Minibinder variants against a bacterial Mop domain-containing protein

The starting design is a 93-residue minibinder that lays its first two helices against a bacterial Mop domain-containing protein. Every structure and binding effect described here is computed, not measured.

Target sequence: MSKLVAKVSKINSLDNLNIVEFDFFGKTLKMMSLGLSSDIQIGTKVNLCVKPTNVAIAKNLSGEISLSNQLFATIENIENGELLSSILLKIENCYLESIITKDSSSKMNLKKNDNVLVLIKASNLSIEEVLND

Starting design: HHFFRKTVGEQIEQLVDIVVKAKSKKTILAAQQLFADQLDNRSYAYFADPKDQVKEKIKAQKKLRKVYEANRGKMTPEKIALMEEFIEQVPNI

Folding the sequences together gives this model.
């Protein structure tokens, strides 16, 4: 459910550190990884995953930010709890969940159908599964 | 869950290799943090029940200790101390 379907486009390795790039609807995503399964090669199709508490949301961002993965999304739904908000984000044909504080959601005035920027660190993006074909 | 365990096993080997070869404490701490982030993220993705997430971290801890012990003789006292502290905390990631 909270998965991005992408294809490996580049692998940059130095010793045991890898920076893997993926094509996701013409955009480049980056994953930082220790080690890389032999099943992962350029052209490999994968499900990418990220823990919802590591998914940040920005509105009207200006300047530069070091989070490598920046994706435009539409807010599909918001569930407000007492302390936390769960935000369902539609990105192309995929969905991600973001969990932030309710205070942050309120201060940003996040609403269904808002267009936002999703931010994910390269160290927080992982391959969940290799897809066949 | 073959891909998950295969990947964790490979990352354990890579972490220990980095520690053996590291020339600075900063390199070791960065590698430990990246390992922790990836283990936590994948455990969350593969296991819906928090108890199962913890069980998999305990399994990773045991495997990490085994690989670490096999390579302990190649480590300085500082590297040993950093690894002993990190291994103890793996289930709490």
């Amino acid at each position: 459910m909270s998965k991005l379907v992408a294809k490996v486009s580049k692998i940059n390795s130095l010793d045991n550190l890898n920076i893997v790039e993926f094509d996701f609807f013409g955009k480049t995503l980056k994953m930082m990884s220790l080690g890389l399964s032999s099943d992962i090669q350029i052209g490999t199709k994968v499900n990418l995953c990220v823990k919802p508490t590591n998914v940040a949301i920005a509105k009207n961002l200006s300047g530069e930010i070091s989070l490598s993965n920046q994706l435009f999304a539409t807010i599909e739904n918001i569930e407000n709890g007492e302390l936390l908000s769960s935000i369902l984000l539609k990105i192309e044909n995929c969905y991600l969940e973001s969990i932030i504080t309710k205070d942050s959601s309120s201060k940003m005035n996040l609403k269904k159908n808002d267009n936002v920027l999703v931010l994910i660190k390269a160290s927080n993006l992982s391959i969940e599964e290799v897809l066949n074909d | 869950h073959h891909f998950f365990r295969k990947t964790v096993g490979e990352q354990i080997e890579q972490l220990v290799d980095i520690v053996v070869k590291a020339k600075s404490k900063k390199t070791i701490l960065a590698a430990q943090q990246l390992f922790a982030d990836q283990l936590d993220n994948r455990s969350y993705a593969y296991f819906a029940d928090p108890k199962d997430q913890v069980k998999e971290k305990i399994k990773a801890q045991k495997k990490l200790r085994k690989v670490y012990e096999a390579n302990r003789g190649k480590m300085t006292p500082e590297k040993i101390a950093l690894m002993e502290e990190f291994i103890e905390q793996v289930p709490n990631i």

On binder helix 1, Phe3 rests against target Ile40 and the strand from Ile127 to Val130, while Gln14, Asp17 and Ile18 gather around target Asn16. On helix 2, binder Leu34 covers target Met32 to Leu34, and binder Gln38, Asn41, Arg42 and Tyr46 hydrogen bond to the target's backbone. Binder Asp40 and Tyr44 meet target Lys51.

Each mutant is made from, and compared with, the working design, meaning the best one so far. Edits are always to the binder.

1. Phenylalanine 3 to histidine, glutamate 10 to leucine and glutamine 38 to phenylalanine: the predicted verdict is a loss. In the working design, Phe3 lies on the target strand around Ile127, Glu10 touches target Ser37, and Gln38 hydrogen bonds to target Ser126 and the backbone of Ser123 and Leu125. The mutant cannot be placed reliably. Histidine is more polar than phenylalanine, and a phenyl ring cannot replace an amide's hydrogen bonds, but no single edit can be blamed.

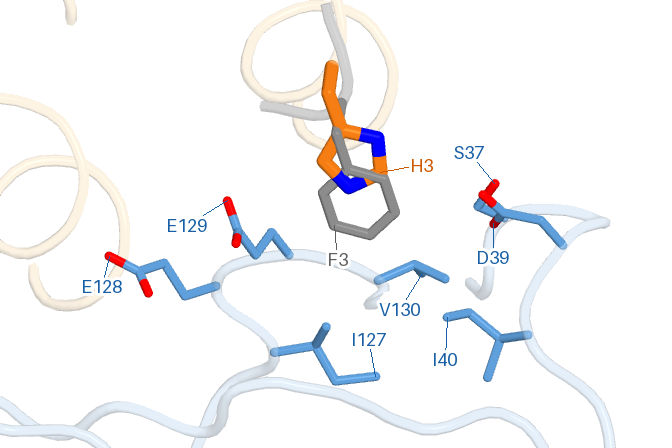
Phenylalanine 3 to histidine near target Ile40 and Ile127 to Val130, with the old side chain gray, the new one orange and target residues blue. Dashes in these pictures mark polar contacts in a single prediction; a bond that most other predictions lack is treated as absent in the text.

2. Carrying aspartate 17 to glycine, isoleucine 18 to threonine and asparagine 41 to histidine, the binder is predicted to attach far less firmly. Asp17 normally hydrogen bonds to target Asn16, and Ile18 leans on the same residue. Asn41 bonds to target Ser126 and the backbone of Cys49, Lys51 and Asn124. No dependable bound structure emerges, and with both helices altered, this mutant alone cannot locate the damage.

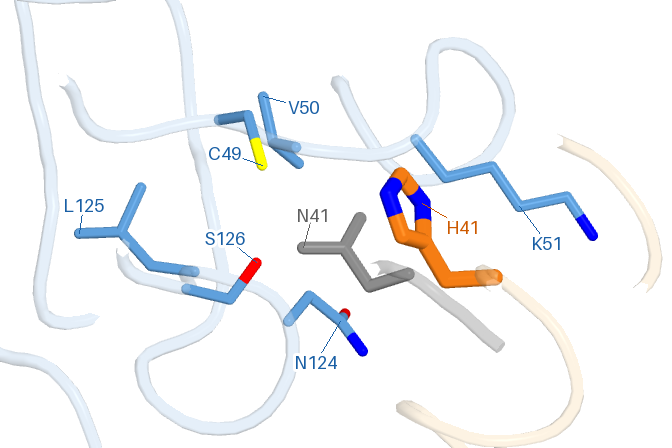
Asparagine 41 to histidine among target Cys49 to Lys51 and Asn124 to Ser126.

3. For asparagine 41 to histidine alone, the computed effect on binding is strongly unfavorable. Again the binder finds no clear position, so this edit is enough for a large loss. Asparagine's small amide both donates and accepts hydrogen bonds, here linking separate stretches of target backbone while touching target Val50. A bulkier ring probably cannot match that geometry.

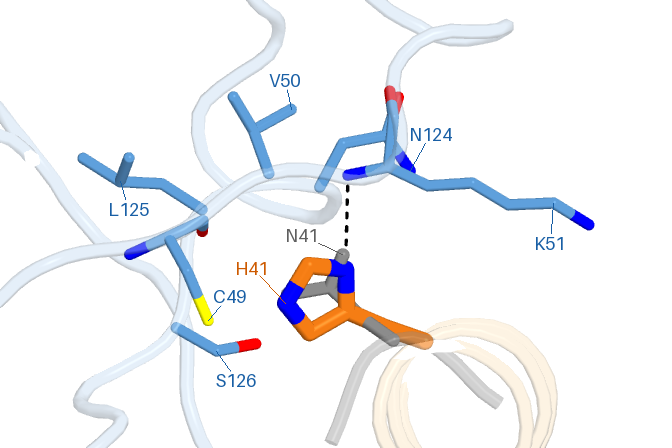
Asparagine 41 to histidine beside target Cys49, Val50, Lys51, Asn124 and Ser126.

4. With phenylalanine 35 to tyrosine, aspartate 40 to glutamine and tyrosine 44 to isoleucine, the binder is predicted to underperform the working design by a wide margin. Phe35 only grazes target Leu34, whereas Asp40 forms a salt bridge with target Lys51 and Tyr44 lies against target Lys51 and Pro52. Removing both the charge and the ring around that lysine may be costly, but the mutant's placement is uncertain and the edits are not separated.

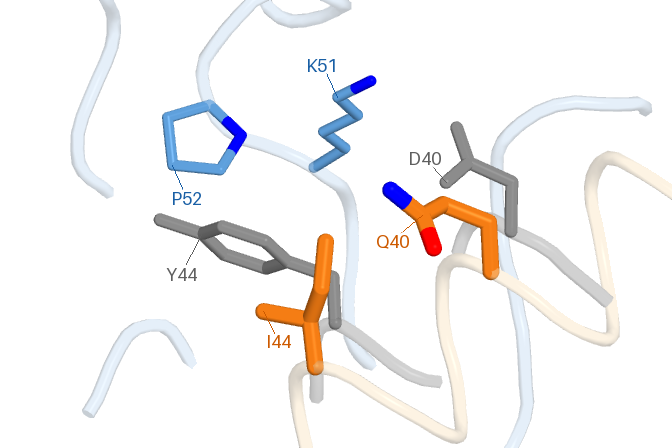
Tyrosine 44 to isoleucine and aspartate 40 to glutamine beside target Lys51 and Pro52.

5. Changing glutamate 10 to lysine does essentially nothing to predicted binding. The side chain's contact moves from target Ser37 to Gly35, and binder Asn41 loses its bond to the backbone of target Asn124. Since the charge can be reversed, it seems to matter little here. The edit is not kept.

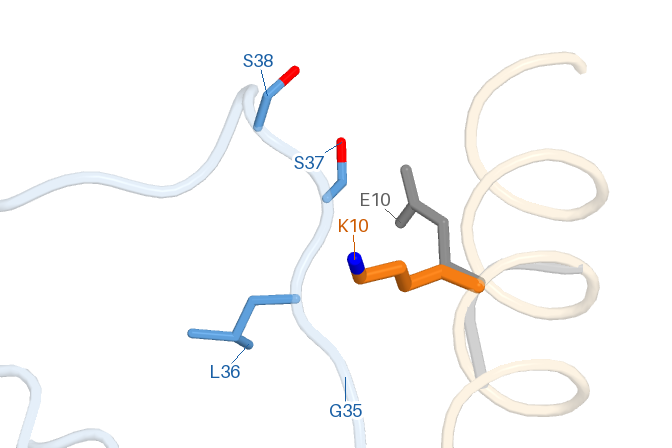
Glutamate 10 to lysine along target Gly35 to Ser38.

6. Phenylalanine 3 to aspartate is expected to weaken the complex. The ring that sits against target Ile40 and Ile127 to Val130 is gone, and no trustworthy arrangement is found. A short carboxylate is probably a poor partner for these hydrophobic side chains, and target Glu128 and Glu129 may repel it.

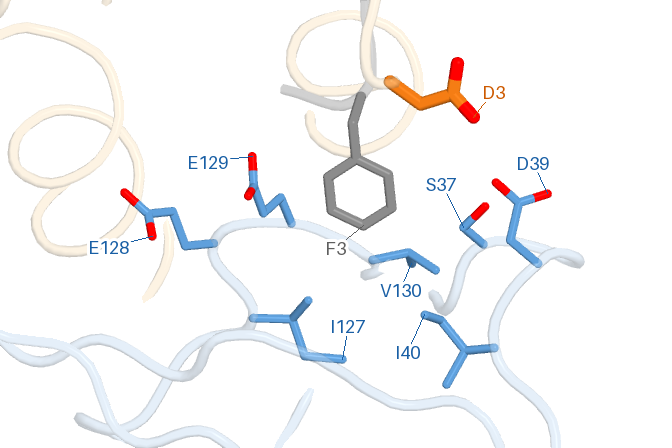
Phenylalanine 3 to aspartate near target Ile40, Ile127, Glu128, Glu129 and Val130.

7. Phenylalanine 3 to glutamine, lysine 6 to leucine and glutamine 14 to phenylalanine come out as a predicted loss. The edits remove the Phe3 ring, the Lys6 salt bridge to target Asp39 and the Gln14 hydrogen bond to target Asn16. How the mutant would sit is unresolved. The result fits a need for a hydrophobic residue at position 3, though the other edits may contribute.

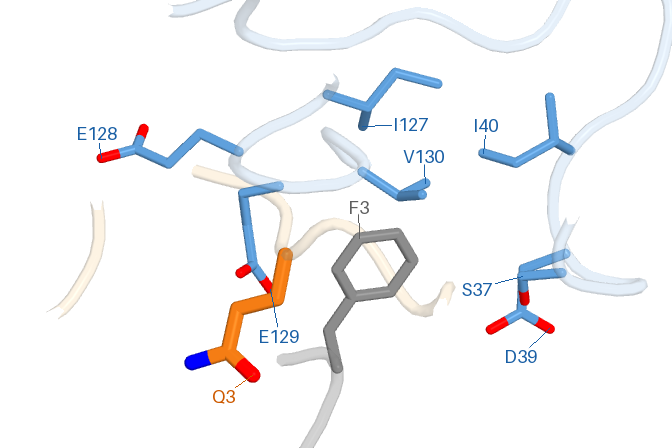
Phenylalanine 3 to glutamine, with the mutant laid onto the earlier design's pose, near target Ile40 and Ile127 to Val130.

8. Carrying alanine 45 to valine, the binder is predicted to attach about as firmly as before. Valine keeps alanine's contact with target Cys49 and also reaches target Glu128. There appears to be room for a larger side chain, but the added contact brings no clear benefit, so alanine stays.

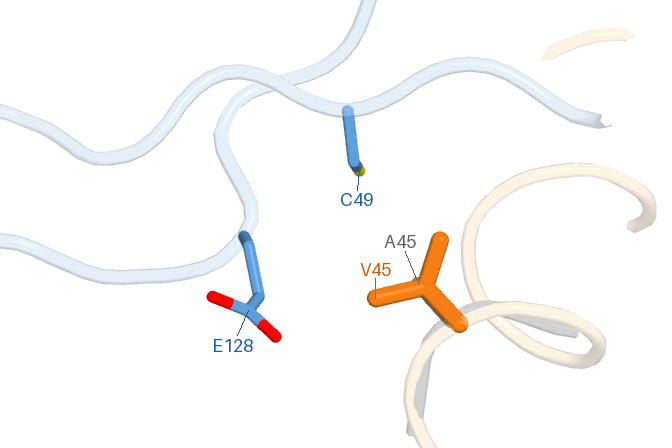
Alanine 45 to valine beside target Cys49 and Glu128.

9. For lysine 6 to threonine, the computed effect on binding is neutral. The salt bridge to target Asp39 disappears and threonine makes no lasting contact, while binder Ala45 picks up target Glu128. The bridge seems to be worth little, as is common when water competes for the charges.

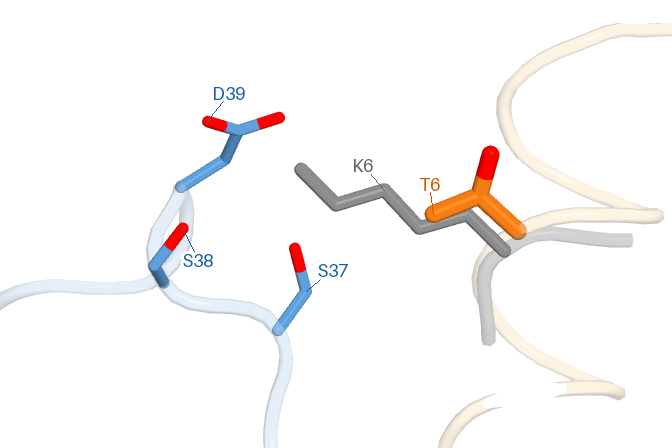
Lysine 6 to threonine near target Ser37, Ser38 and Asp39.

10. With lysine 6 to glutamine, the binder is predicted to perform like the working design. Glutamine only brushes target Ser37 to Asp39, and binder Gln11 gains a contact with target Leu34. This again suggests that the salt bridge is dispensable. The starting design remains the working design.

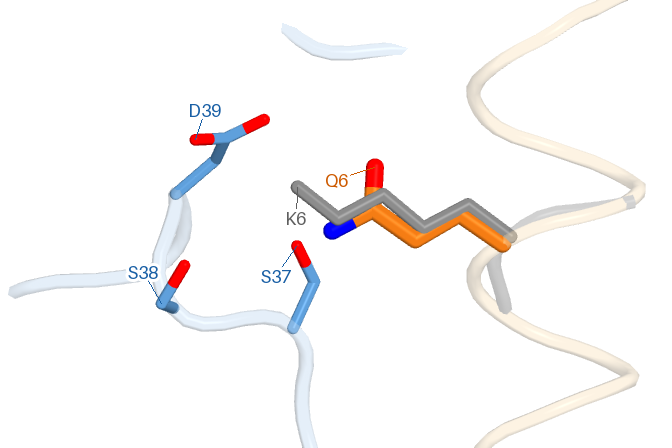
Lysine 6 to glutamine near target Ser37, Ser38 and Asp39.

11. Changing arginine 42 to leucine improves predicted binding. Arginine hydrogen bonds to the backbone of target Ile127, whereas leucine settles against target Ser126. A compact, helix-friendly hydrophobic side chain may cover this strand at less cost than holding a long, charged one in place. This mutant becomes the working design.

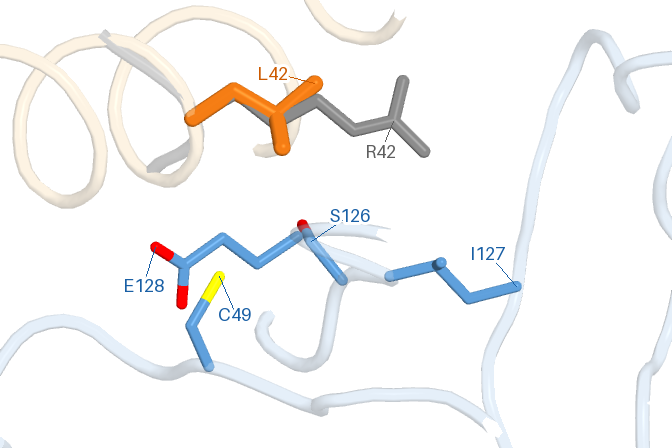
Arginine 42 to leucine beside target Cys49 and Ser126 to Glu128.

12. Leucine 42 to serine is expected to weaken the complex. Serine hardly reaches target Ser126, which leucine covers. Taken with the arginine comparison, this suggests that the position benefits from nonpolar bulk, and that merely being uncharged is not enough. Leu42 stays.

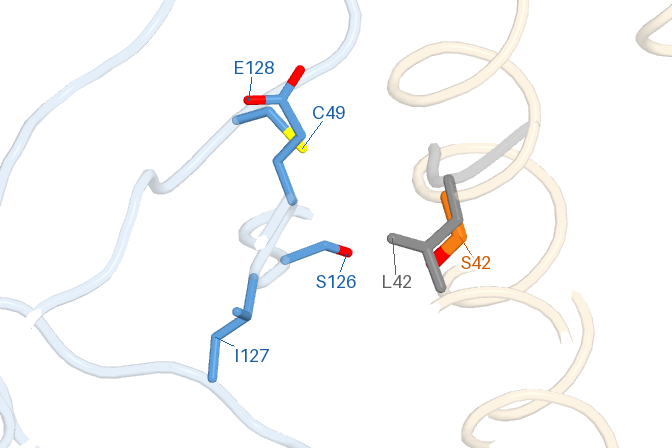
Leucine 42 to serine beside target Cys49 and Ser126 to Glu128.

13. Tyrosine 44 to valine: the predicted verdict is a loss. Tyrosine lies against target Lys51 and Pro52, while valine leaves both and makes only glancing contact with target Met1. An aromatic ring offers a broad face to proline and to the carbon chain of lysine, and valine is probably too short to substitute.

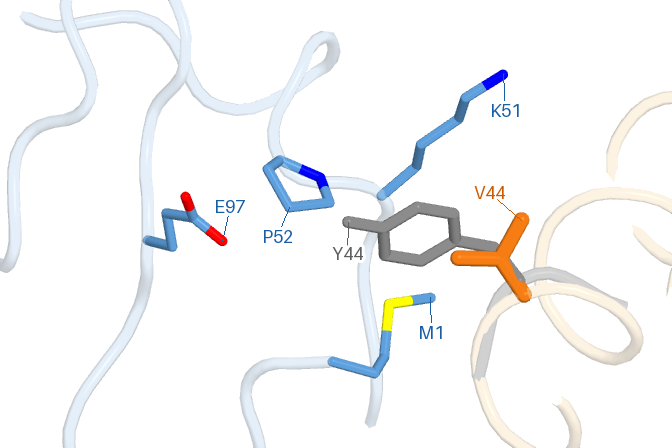
Tyrosine 44 to valine with target Met1, Lys51, Pro52 and Glu97.

14. Carrying glutamine 14 to alanine, the binder is predicted to attach more firmly. Alanine gives up the hydrogen bond to target Asn16 but still sits against target Asn16 and Leu34. A small residue that favors helices may let helix 1 fit more comfortably, although the contacts alone do not explain the gain. The edit joins Leu42 in the working design.

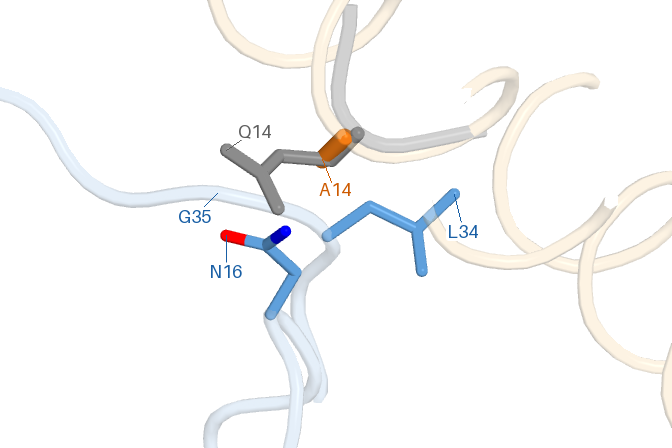
Glutamine 14 to alanine near target Asn16, Leu34 and Gly35.

15. For glutamate 10 to leucine, leucine 34 to valine and glutamate 85 to serine together, the computed effect on binding is favorable. Leu10 stays against target Ser37 without glutamate's hydrogen bond to its backbone. Binder Val34 still covers target Met32 to Leu34 but releases target Ser123, which binder Asp37 now touches and hydrogen bonds to. Binder Lys6 gains a bond to target Ser37. Position 85, on helix 4, has no stable target contact before or after. The smaller valine may make room for Asp37, but no edit is isolated, and all three are carried forward.

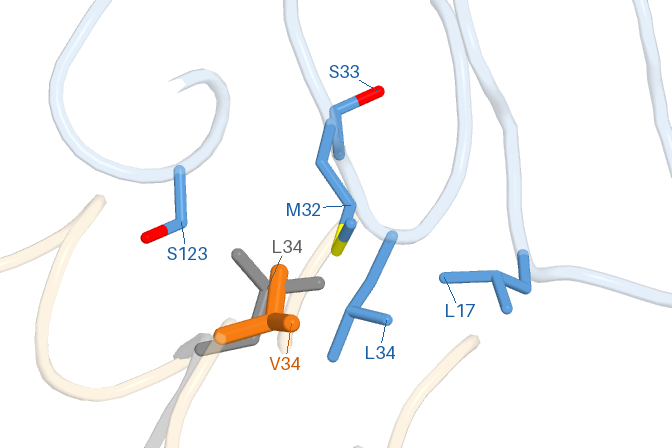
Binder leucine 34 to valine against target Leu17, Met32 to Leu34 and Ser123.

16. With isoleucine 18 to asparagine, the binder is predicted to underperform the working design. Isoleucine rests on target Asn16, whereas the new amide scarcely meets it. Although the target residue is polar, a nonpolar surface seems to support it better than another amide does.

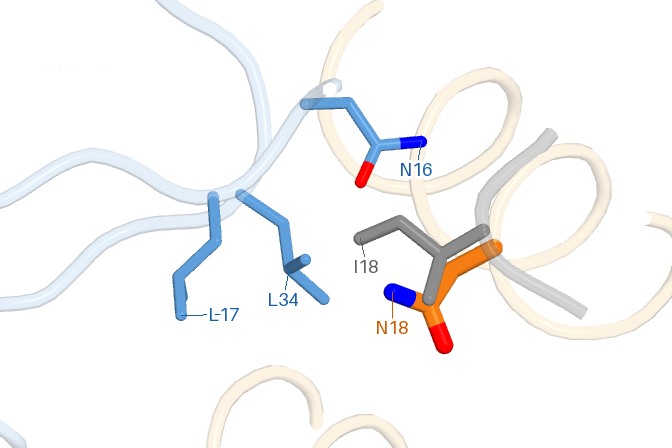
Isoleucine 18 to asparagine near target Asn16, Leu17 and Leu34.

17. Changing valine 54 to threonine makes essentially no difference to predicted binding. The position is on helix 3, and neither residue keeps up any contact with the target. That fits a swap of similar shapes away from the interface. Valine is retained.

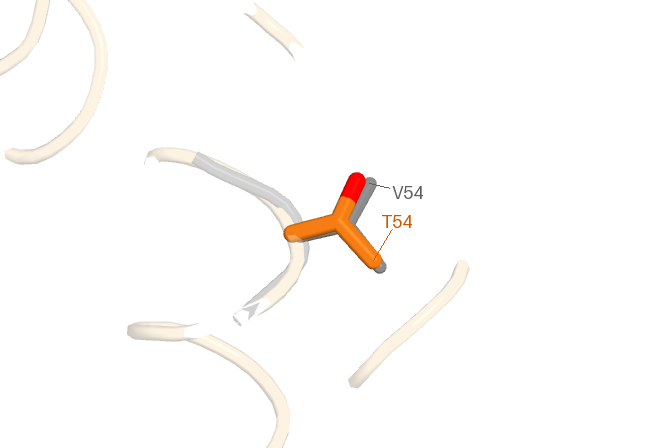
Valine 54 to threonine, with no target residue close enough to be drawn.

18. Leucine 10 to proline is expected to weaken the complex. Contact shifts from target Ser37 to Gly35 and Leu36. Binder Gln11 gains a contact with target Leu34, and binder Lys6 loses its bond to target Ser37. Proline lacks the backbone hydrogen that a helix relies on, so it probably distorts helix 1 at a position that accepts glutamate, lysine and leucine.

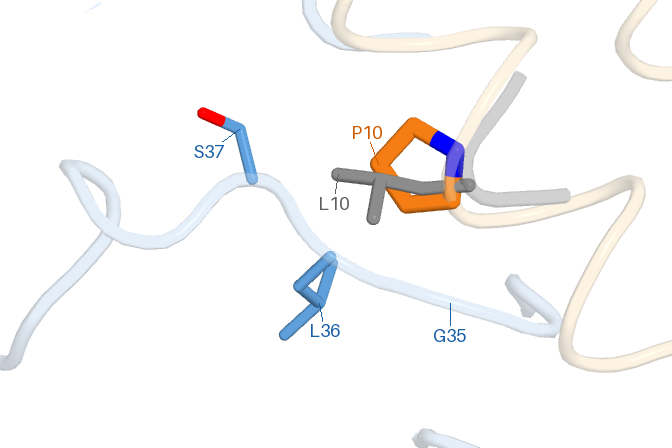
Leucine 10 to proline along target Gly35, Leu36 and Ser37.

19. Alanine 14 to aspartate comes out as a predicted loss. Aspartate still touches target Asn16 and adds a hydrogen bond to the backbone of target Gly35, but both it and binder Leu15 lose contact with target Leu34. New contacts from binder Leu10, Gln11 and Gln38, to target Gly35, Leu34 and Ser33 respectively, do not compensate. Placing a charge beside that leucine probably costs more than the hydrogen bond returns.

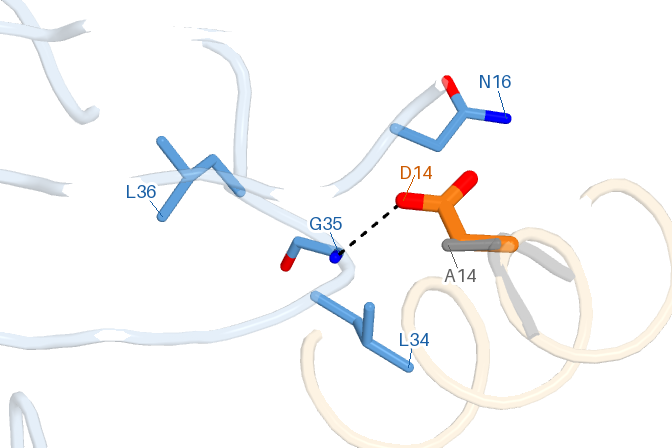
Alanine 14 to aspartate near target Asn16 and Leu34 to Leu36.

The best design overall is mutant 15, which carries arginine 42 to leucine, glutamine 14 to alanine, glutamate 10 to leucine, leucine 34 to valine and glutamate 85 to serine. Its predicted binding is far better than that of the start, and its interface is modelled with confidence.

Final design: HHFFRKTVGLQIEALVDIVVKAKSKKTILAAQQVFADQLDNLSYAYFADPKDQVKEKIKAQKKLRKVYEANRGKMTPEKIALMESFIEQVPNI

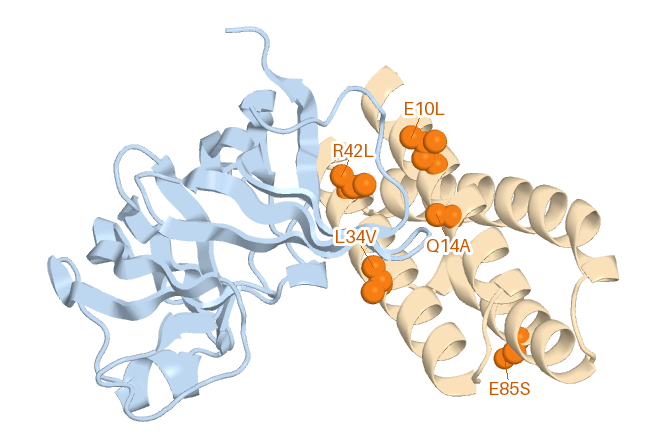
The whole final complex, with the target pale blue, the binder pale orange and side chains that differ from the start as orange spheres.

On helix 2, the predictions favor a polar center with hydrophobic and aromatic neighbors. Binder Asn41, bonded to the target backbone, is the clearest requirement. Leucine is preferred at 42, over target Ser126, and tyrosine at 44, against target Lys51 and Pro52. Binder Val34, Asp37, Gln38, Asp40 and Tyr46 also form part of the interface, though none is tested alone.

On helix 1, the predictions favor phenylalanine at 3 against the target strand around Ile127, a small uncharged residue at 14 beside target Leu34, and a hydrophobic one at 18 against target Asn16. Binder positions 6, 10, 45 and 54 allow some latitude. The changes to avoid are histidine at 41, short replacements at 42 or 44, polar residues at 3 or 18, aspartate at 14 and proline at 10. Outside the polar center, a close nonpolar fit tends to do more for predicted binding than an extra hydrogen bond or salt bridge.